A tryptophan lies on the strands of this site, in a spore cortex-lytic protein from Eubacteriales, and the binder facing it is a nanobody. All structures and outcomes here come from computation, not from experiment.

Target: MDAFGTILTRVYTSRAQIPVSGATVAFTQRGAEGRHKLLAVRVTDGNGRTAPVQVSTPDDAASESPGTVEPFAVCDIWAESPGYELLVVENVQIFPNTETIQDLELIPLPEQTDALLPEHPVNIPPQSL

Starting nanobody: QVQLVESGGGLAKPGGSLRLSCVATGTFSKDYMYGWYRQAPGKDRELVAEIILLFMKIYADSVKGRFTISRDDAKNAVYLQMSDLKSEDTAVYYCNIERVNEDDGGDKNYEYWGQGTRVTVSS

This is the structural model for those sequences.
């Protein structure tokens, strides 16, 4: 891989898109043996945004070759904040020389479930254009 | 520098239980991913369970409902509680910790593996 792009997230709750500050967001790629390779961890600011993460990608020339190289890098995004359901967005595509912004909607847990957090994240497909 | 020491392996009967422990020694700071892997003779190493961040627990389909991963940050420890053991759970189990290298601006990850602990389930 000879190029890079960037990715950041906007973390919010409810249809009013209220920012969730202090959320922890992990960016991973899938590796050998079913393992997740950790690229970065960020904490959202007061506007619910993470600082950008730089991701290595195929360059534009390599991505234009038919059937040999995917035109993008792929990452998975994991978000958690106390009081919210755990969230994963898998297979987010990151293109060379491009900034990707992935919106993450966190769903509040019911008040009575503080001790019973889900062990598995809710999987949401990547945001489409 | 982080060193990982696994313990808790041994011989179990089908339906039995074991608790594996992985204790980090040396300088130990933020940990973002913890994992347990296993390798049976003649097979590739495979993921058993991992924790991503604080609460995200991922399990291989073959162990869901039987195994539980947990962490204890006060003890710098990760555990794998294994219940309802089966003969196919026989393997060497490895602990793994991964974190981003903040000193290099996140340019490379530190990855640490234990030496493994053997689990044998025999009828």
């Amino acid at each position: 891989m000879d190029a890079f792009g960037t990715i950041l997230t906007r973390v919010y709750t409810s249809r009013a898109q209220i920012p969730v500050s202090g959320a922890t967001v992990a960016f991973t790629q899938r590796g050998a043996e079913g393992r997740h390779k950790l690229l970065a961890v960020r904490v959202t600011d007061g506007n619910g945004r993470t600082a950008p993460v730089q991701v290595s990608t195929p360059d534009d020339a390599a991505s234009e070759s038919p059937g040999t190289v995917e035109p993008f890098a792929v990452c998975d995004i994991w978000a958690e904040s106390p009081g919210y359901e755990l969230l994963v967005v898998e297979n987010v595509q990151i293109f060379p020389n491009t900034e990707t912004i992935q919106d993450l909607e966190l769903i509040p847990l019911p008040e009575q479930t503080d001790a019973l957090l889900p062990e598995h994240p809710v999987n949401i497909p990547p945001q489409s254009l | 520098q982080v060193q990982l020491v696994e313990s808790g392996g041994g011989l179990a009967k089908p339906g039995g239980s074991l608790r594996l422990s992985c204790v980090a020694t040396g300088t130990f700071s933020k940990d973002y991913m913890y994992g347990w892997y296993r390798q049976a003779p003649g097979k590739d190493r495979e993921l058993v369970a991992e924790i991503i961040l604080l609460f995200m627990k991922i399990y291989a389909d073959s162990v869901k409902g039987r195994f539980t991963i947990s962490r204890d940050d006060a003890k710098n420890a990760v555990y794998l509680q294994m219940s309802d053991l089966k003969s196919e759970d026989t393997a060497v189990y490895y602990c793994n910790i991964e974190r981003v290298n903040e000193d290099d601006g996140g340019d490379k990850n530190y990855e640490y593996w234990g030496q493994g602990t053997r689990v044998t389930v025999s009828s």

Numbering is sequential along each chain, not by an antibody scheme. Replacements are always in the binder.

## Trial 1

What does E50D/L53I do in CDR2? Glu50 hydrogen-bonds to the target's His36, and Leu53 rests on its Thr24, Ala26, Val41 and Glu80.

Prediction: The variant ranks worse, so the start remains the running best. The pose shifts. Ile53 keeps leucine's partners, but Asp50 only grazes His36, probably too short for the hydrogen bond.

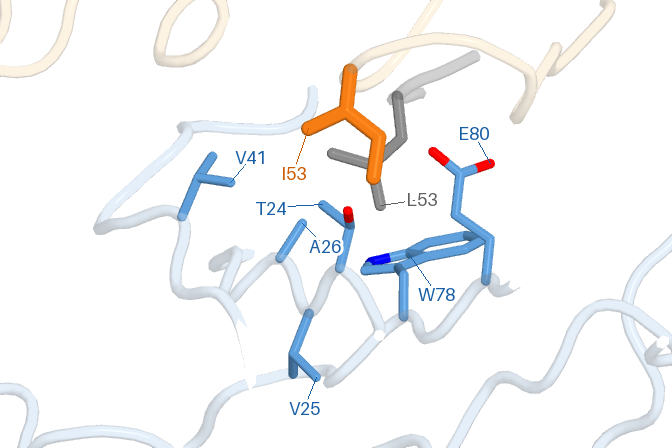
L53I near target Thr24, Ala26, Val41 and Glu80, with the old side chain gray, the new orange and the target blue. In every panel, a dashed line is a polar contact in that particular model; the description keeps to bonds found in a majority of the models.

## Trial 2

How does Y32L/L54R fare? Tyr32 in CDR1 lies against target Leu38 and Val41, while Leu54 in CDR2 bonds through its backbone to target Glu80.

Prediction: It ranks higher and becomes the running best. Leu32 has no steady partner, and Arg54 keeps the backbone bond. The gain may be indirect, since CDR3 adds contacts, including a salt bridge from Glu102 to target Arg42.

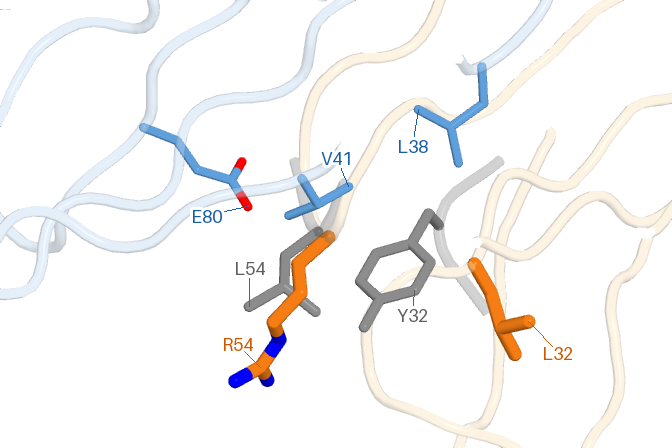
Y32L/L54R with target Leu38, Val41 and Glu80.

## Trial 3

What follows from E98Q/E102Y in CDR3? Glu98 pairs with target Arg35 and bonds to the Leu38 backbone; Glu102 pairs with target Arg42.

Prediction: The modelled interface improves, and both replacements carry forward. Both salt bridges go, and Tyr102 finds no steady partner. Gln98 bonds to the backbone of target His36 as well as Leu38, perhaps because an amide both donates and accepts hydrogen bonds.

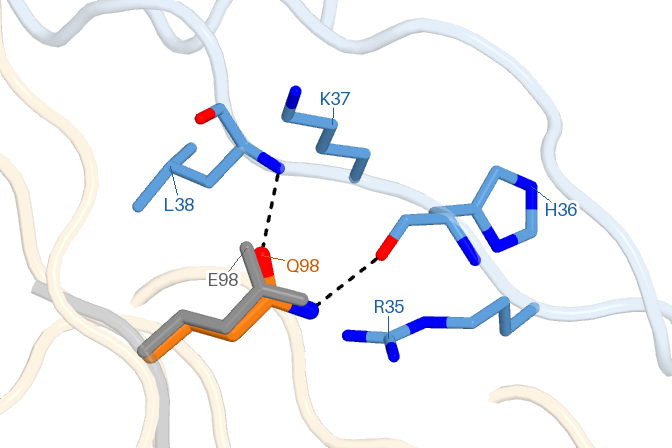
E98Q beside target Arg35, His36 and Leu38.

## Trial 4

What about L32I/L53I/F55W/R99K? Leu32 now meets target Val41, Leu53 covers the patch around Ala26, Phe55 touches Glu80 and Leu86, and Arg99 brushes Leu38.

Prediction: The ranking is about level, and the running best stays. Ile32 and Lys99 lack steady contacts, Ile53 trades target Val41 for Trp78, and Trp55 extends to target Pro82. The extra bulk brings no evident net benefit.

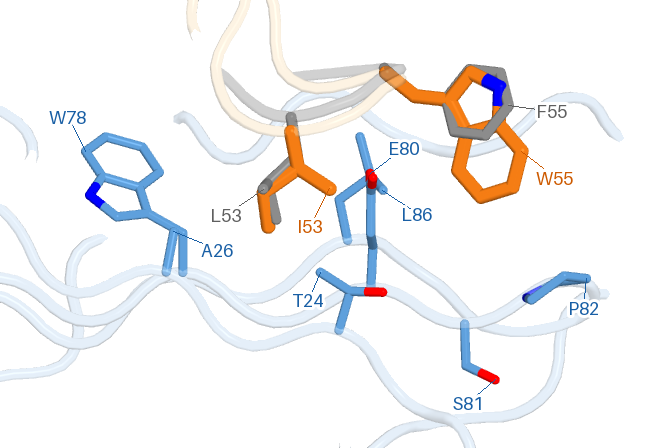
L53I/F55W among target Ala26, Trp78, Glu80, Pro82 and Leu86.

## Trial 5

How does CDR3 respond to D107E/N109L? Asp107 sits on target Ala40 and pairs with Arg42; Asn109 hydrogen-bonds to the target's Leu38 backbone.

Prediction: The variant ranks far lower and is dropped. Neither new residue holds a contact, the pose moves, and Glu50 loses its bond to target His36. Leucine's side chain cannot hydrogen-bond and glutamate reaches differently, so either could be responsible.

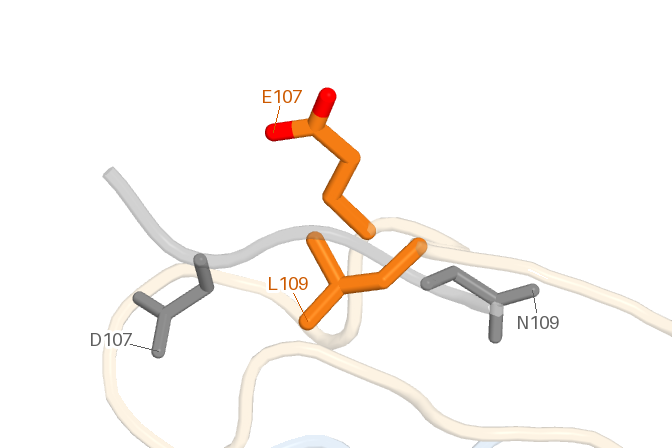
D107E/N109L, with the earlier binder laid onto the new pose and no target residues drawn.

## Trial 6

What comes of M56G/N101D? Met56 in CDR2 spreads over target Trp78, Ala79, Glu80 and Leu86, whereas Asn101 in CDR3 has no steady partner.

Prediction: Little changes in rank, and the running best stands. Gly56 only skims the surface, and Asp101 stays free. New contacts elsewhere, such as Tyr102 on target Arg42, may offset the lost packing.

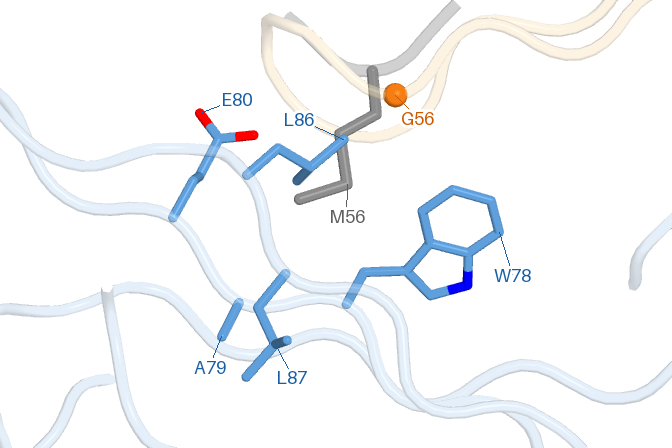
M56G over target Trp78, Glu80 and Leu86.

## Trial 7

Where does M33I/F55R/I58V/R99F lead? Met33 lies on target His36 and Leu38, Phe55 meets Glu80 and Leu86, Ile58 rests on Trp78, and Arg99 grazes Leu38.

Prediction: It outperforms the running best in silico and takes its place. Arg55 forms a salt bridge with target Glu80 while still touching Leu86, and Val58 adds target His36. Ile33 and Phe99 keep their predecessors' contacts. The charge pairing plausibly helps, though no replacement is tested alone.

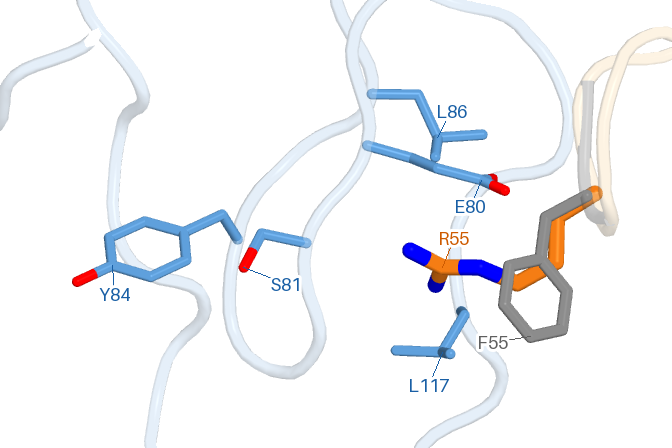
F55R near target Glu80 and Leu86.

## Trial 8

What is the effect of L53G/M56P? Leu53 covers target Thr24, Ala26, Val41 and Glu80, and Met56 touches Trp78, Leu86 and Pro121.

Prediction: The modelled interface deteriorates, and the pair is discarded. Pro56 retains target Trp78 and Leu86, but Gly53 leaves its patch almost bare. Since position 56 tolerated glycine in trial 6, losing Leu53 seems the likelier cost, although proline may also strain the loop.

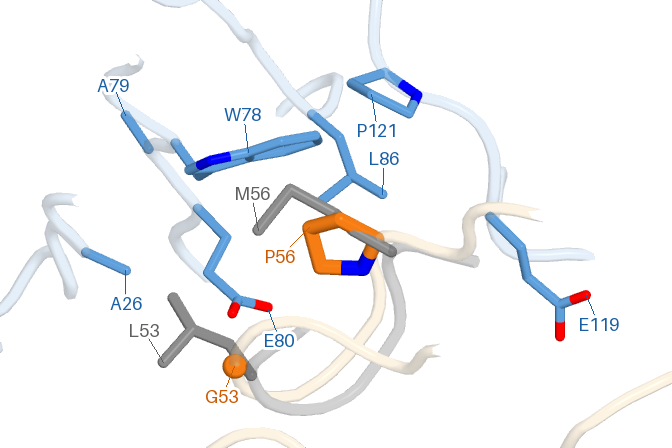
L53G/M56P with target Ala26, Trp78, Glu80 and Leu86.

## Trial 9

How does D31S/I33L/Q98E/E111D compare? Asp31 touches target Val41, Ile33 and Gln98 both engage His36 and Leu38, and Glu111 in CDR3 pairs with Arg35.

Prediction: It is predicted to bind more weakly and is set aside. Ser31 loses contact, Leu33 leaves target Leu38, and Glu98 gives up the His36 backbone bond. Glu98 and Asp111 both pair with target Arg35, and Asp111 also with Lys37, apparently without making up for these losses or for Arg55's vanished salt bridge.

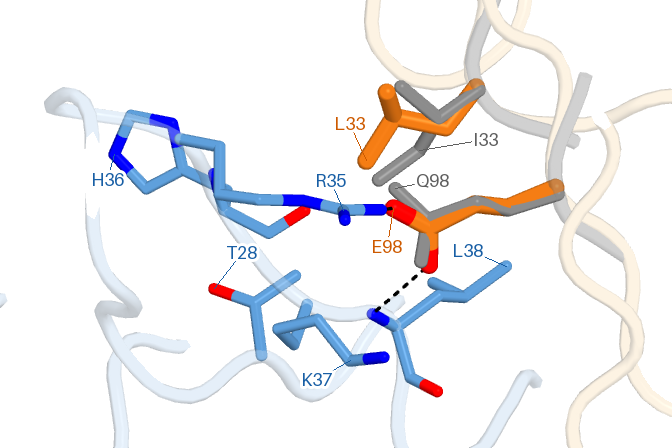
I33L/Q98E beside target Arg35, His36, Lys37 and Leu38.

## Trial 10

What happens with R55E/Y59I in CDR2? Arg55 pairs with target Glu80 and leans on Leu86; Tyr59 scarcely reaches target His120.

Prediction: It ranks about the same, leaving the running best in place. Glu55 keeps target Leu86 but loses the salt bridge, and Ile59 has no steady contact. The contacts do not explain why the charge reversal costs so little.

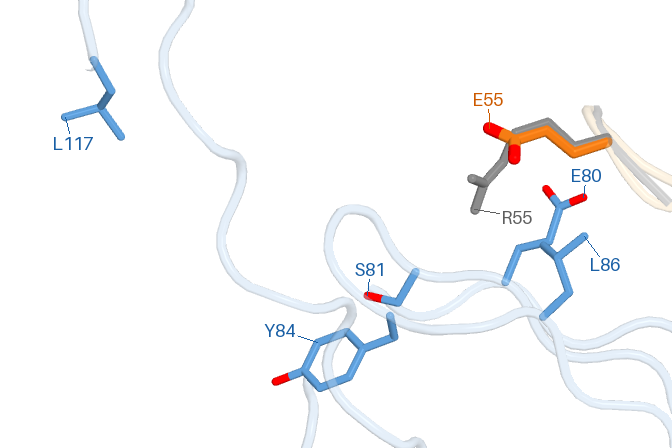
R55E near target Glu80 and Leu86.

## Trial 11

How is D31N/E50W/I52D/D107E received? Asp31 touches target Val41, Glu50 bonds to His36, Ile52 packs against His36 and Trp78, and Asp107 pairs with Arg42.

Prediction: This variant ranks far worse and is not kept. No reliable pose emerges, so its contacts are unknown. A bulky ring at 50 could crowd target His36, and a charge at 52 may suit the aromatic surface poorly.

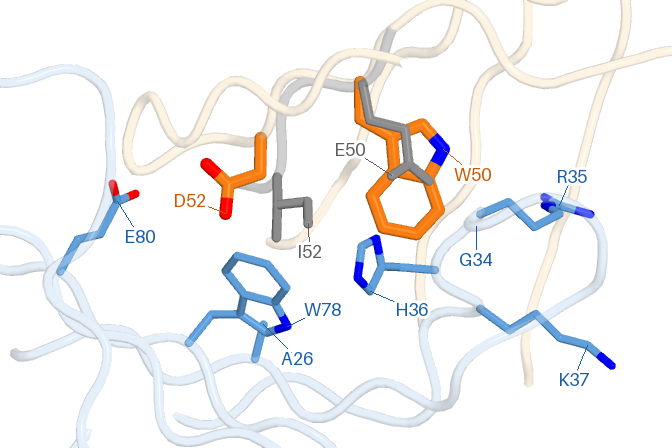
E50W/I52D laid onto the earlier design's pose, near target Arg35, His36 and Trp78.

## Trial 12

What does D31A/I33V do in CDR1? Asp31 rests on target Val41, and Ile33 spans target His36 and Leu38.

Prediction: The pair underperforms in silico and goes no further. Ala31 has no steady contact, and Val33 retains only Leu38. The smaller side chains probably fall short of their partners.

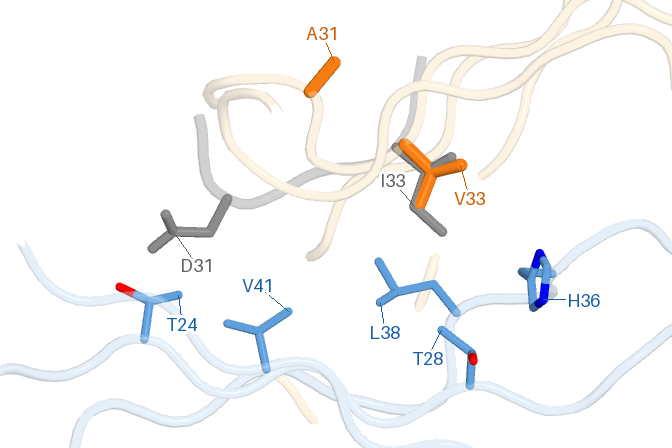
D31A/I33V with target His36, Leu38 and Val41.

## Trial 13

What results from K57D/F99I/D107S/E111V? Lys57 holds target Glu119 by salt bridge and backbone bond, and also bonds to His120. Phe99 brushes target Leu38, while Asp107 and Glu111 pair with Arg42 and Arg35.

Prediction: Predicted binding is much weaker, and the running best stays. Ile99 still brushes Leu38, but the other new residues lose steady contact. Removing complementary charges across the site is the likely cause, and target Glu119 may repel Asp57.

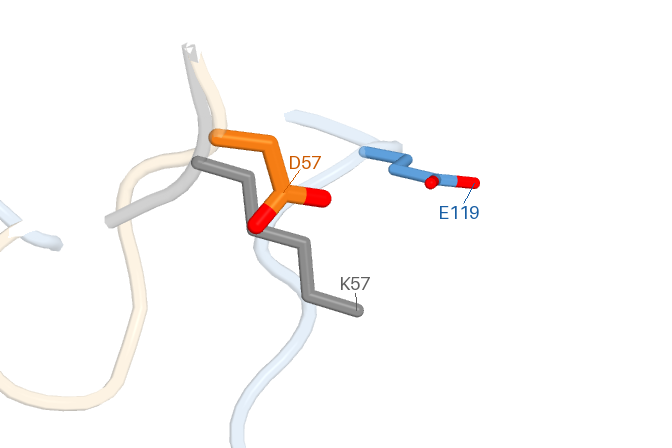
K57D with target Glu119.

## Trial 14

And L32I/R55E? Leu32 only skims target Leu38, and Arg55 engages target Glu80 and Leu86.

Prediction: This combination ranks lower and is dropped. Ile32 lacks a steady partner, Glu55 keeps only Leu86, and Lys57 loses its backbone bond to target Glu119. Each replacement appeared earlier in a level variant, so neither clearly takes the blame.

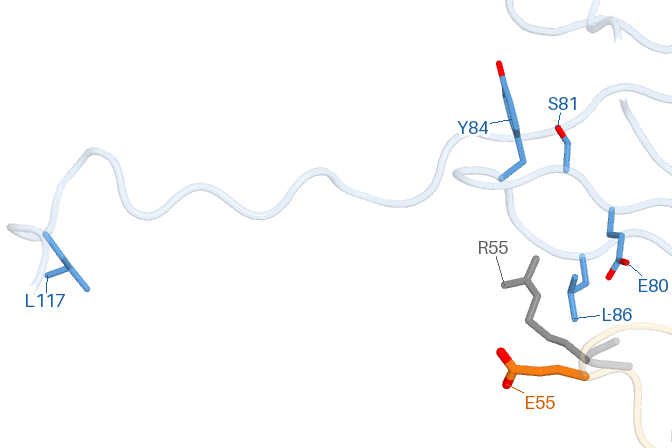
R55E beside target Glu80 and Leu86.

## Trial 15

How does I33F/I52F/Q98Y/N109L turn out? Ile33 spans target His36 and Leu38, and Ile52 spans His36 and Trp78. Gln98 and Asn109 bond to the target backbone at His36, Leu38 and Leu39.

Prediction: The modelled interface deteriorates sharply, and nothing carries forward. Both phenylalanines largely lose target His36. Tyr98 bonds to target Arg35 and Leu109 packs on Leu38 and Leu39, but their backbone bonds disappear. Packing appears a poor substitute for those bonds.

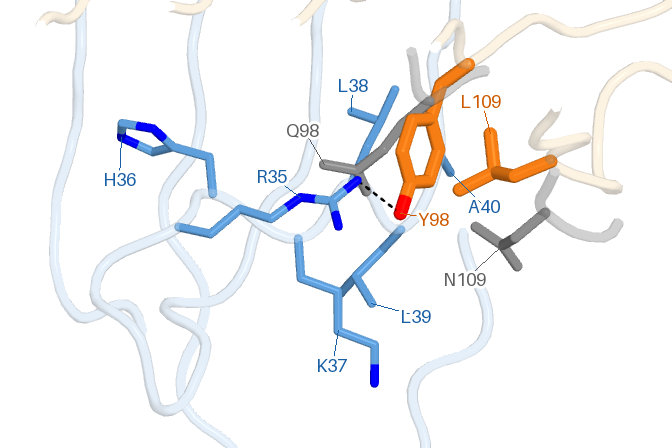
Q98Y/N109L along the target strand from Arg35 to Ala40.

## Trial 16

What does R54Y/Y102G change? Arg54 bonds through its backbone to target Glu80, and Tyr102 lies against target Arg42.

Prediction: The rank hardly moves, and the running best is retained. Tyr54 keeps the bond and adds packing on Glu80, while Gly102 loses contact. A backbone bond may explain why position 54 accepts such different side chains.

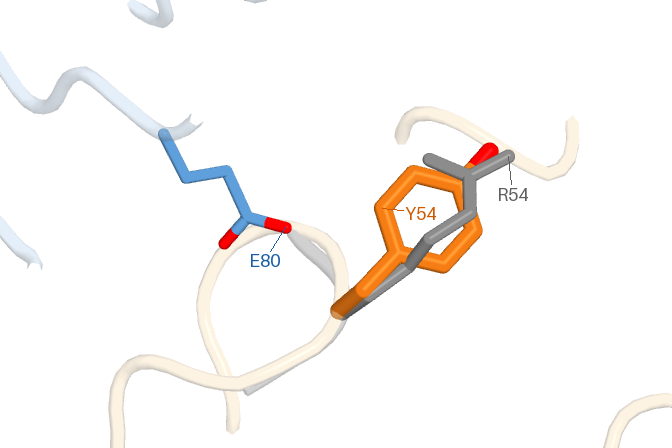
R54Y with target Glu80.

## The design and its target

The overall best comes from trial 7 and carries Y32L/M33I/L54R/F55R/I58V/E98Q/R99F/E102Y. It ranks far better than the start, with a confidently predicted interface.

Final nanobody: QVQLVESGGGLAKPGGSLRLSCVATGTFSKDLIYGWYRQAPGKDRELVAEIILRRMKVYADSVKGRFTISRDDAKNAVYLQMSDLKSEDTAVYYCNIQFVNYDDGGDKNYEYWGQGTRVTVSS

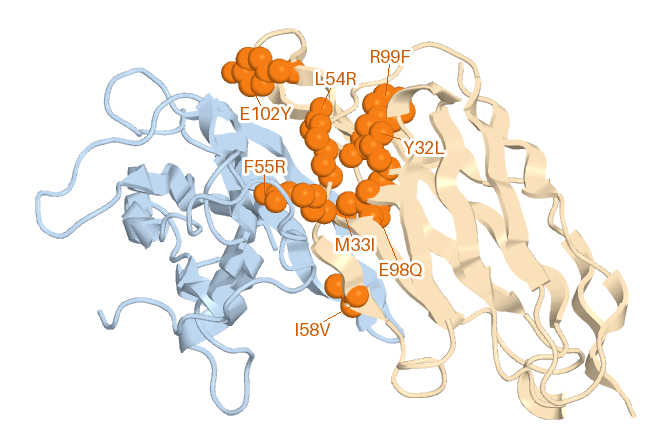
The final complex, with the target pale blue, the binder pale orange and side chains that differ from the start as orange spheres.

Because replacements came in groups, single-position preferences are inferences. The predictions favor hydrogen bonds along the target strand from His36 to Leu39, supplied by the binder's Glu50, Gln98 and Asn109. They favor medium-sized aliphatic side chains nearby: Ile33 on target His36 and Leu38, Ile52 against Trp78, and Leu53 over Ala26 and Val41.

Around this core, they favor complementary charges: Asp107 for target Arg42, Glu111 for Arg35, Lys57 for Glu119 and, less certainly, Arg55 for Glu80. Binder positions 54, 56 and 102 appear more forgiving.

They disfavor shortening the side chains at binder positions 33, 50 and 53, crowding target His36 with aromatic rings, giving up the amides at 98 and 109, and stripping away the surrounding salt bridges together.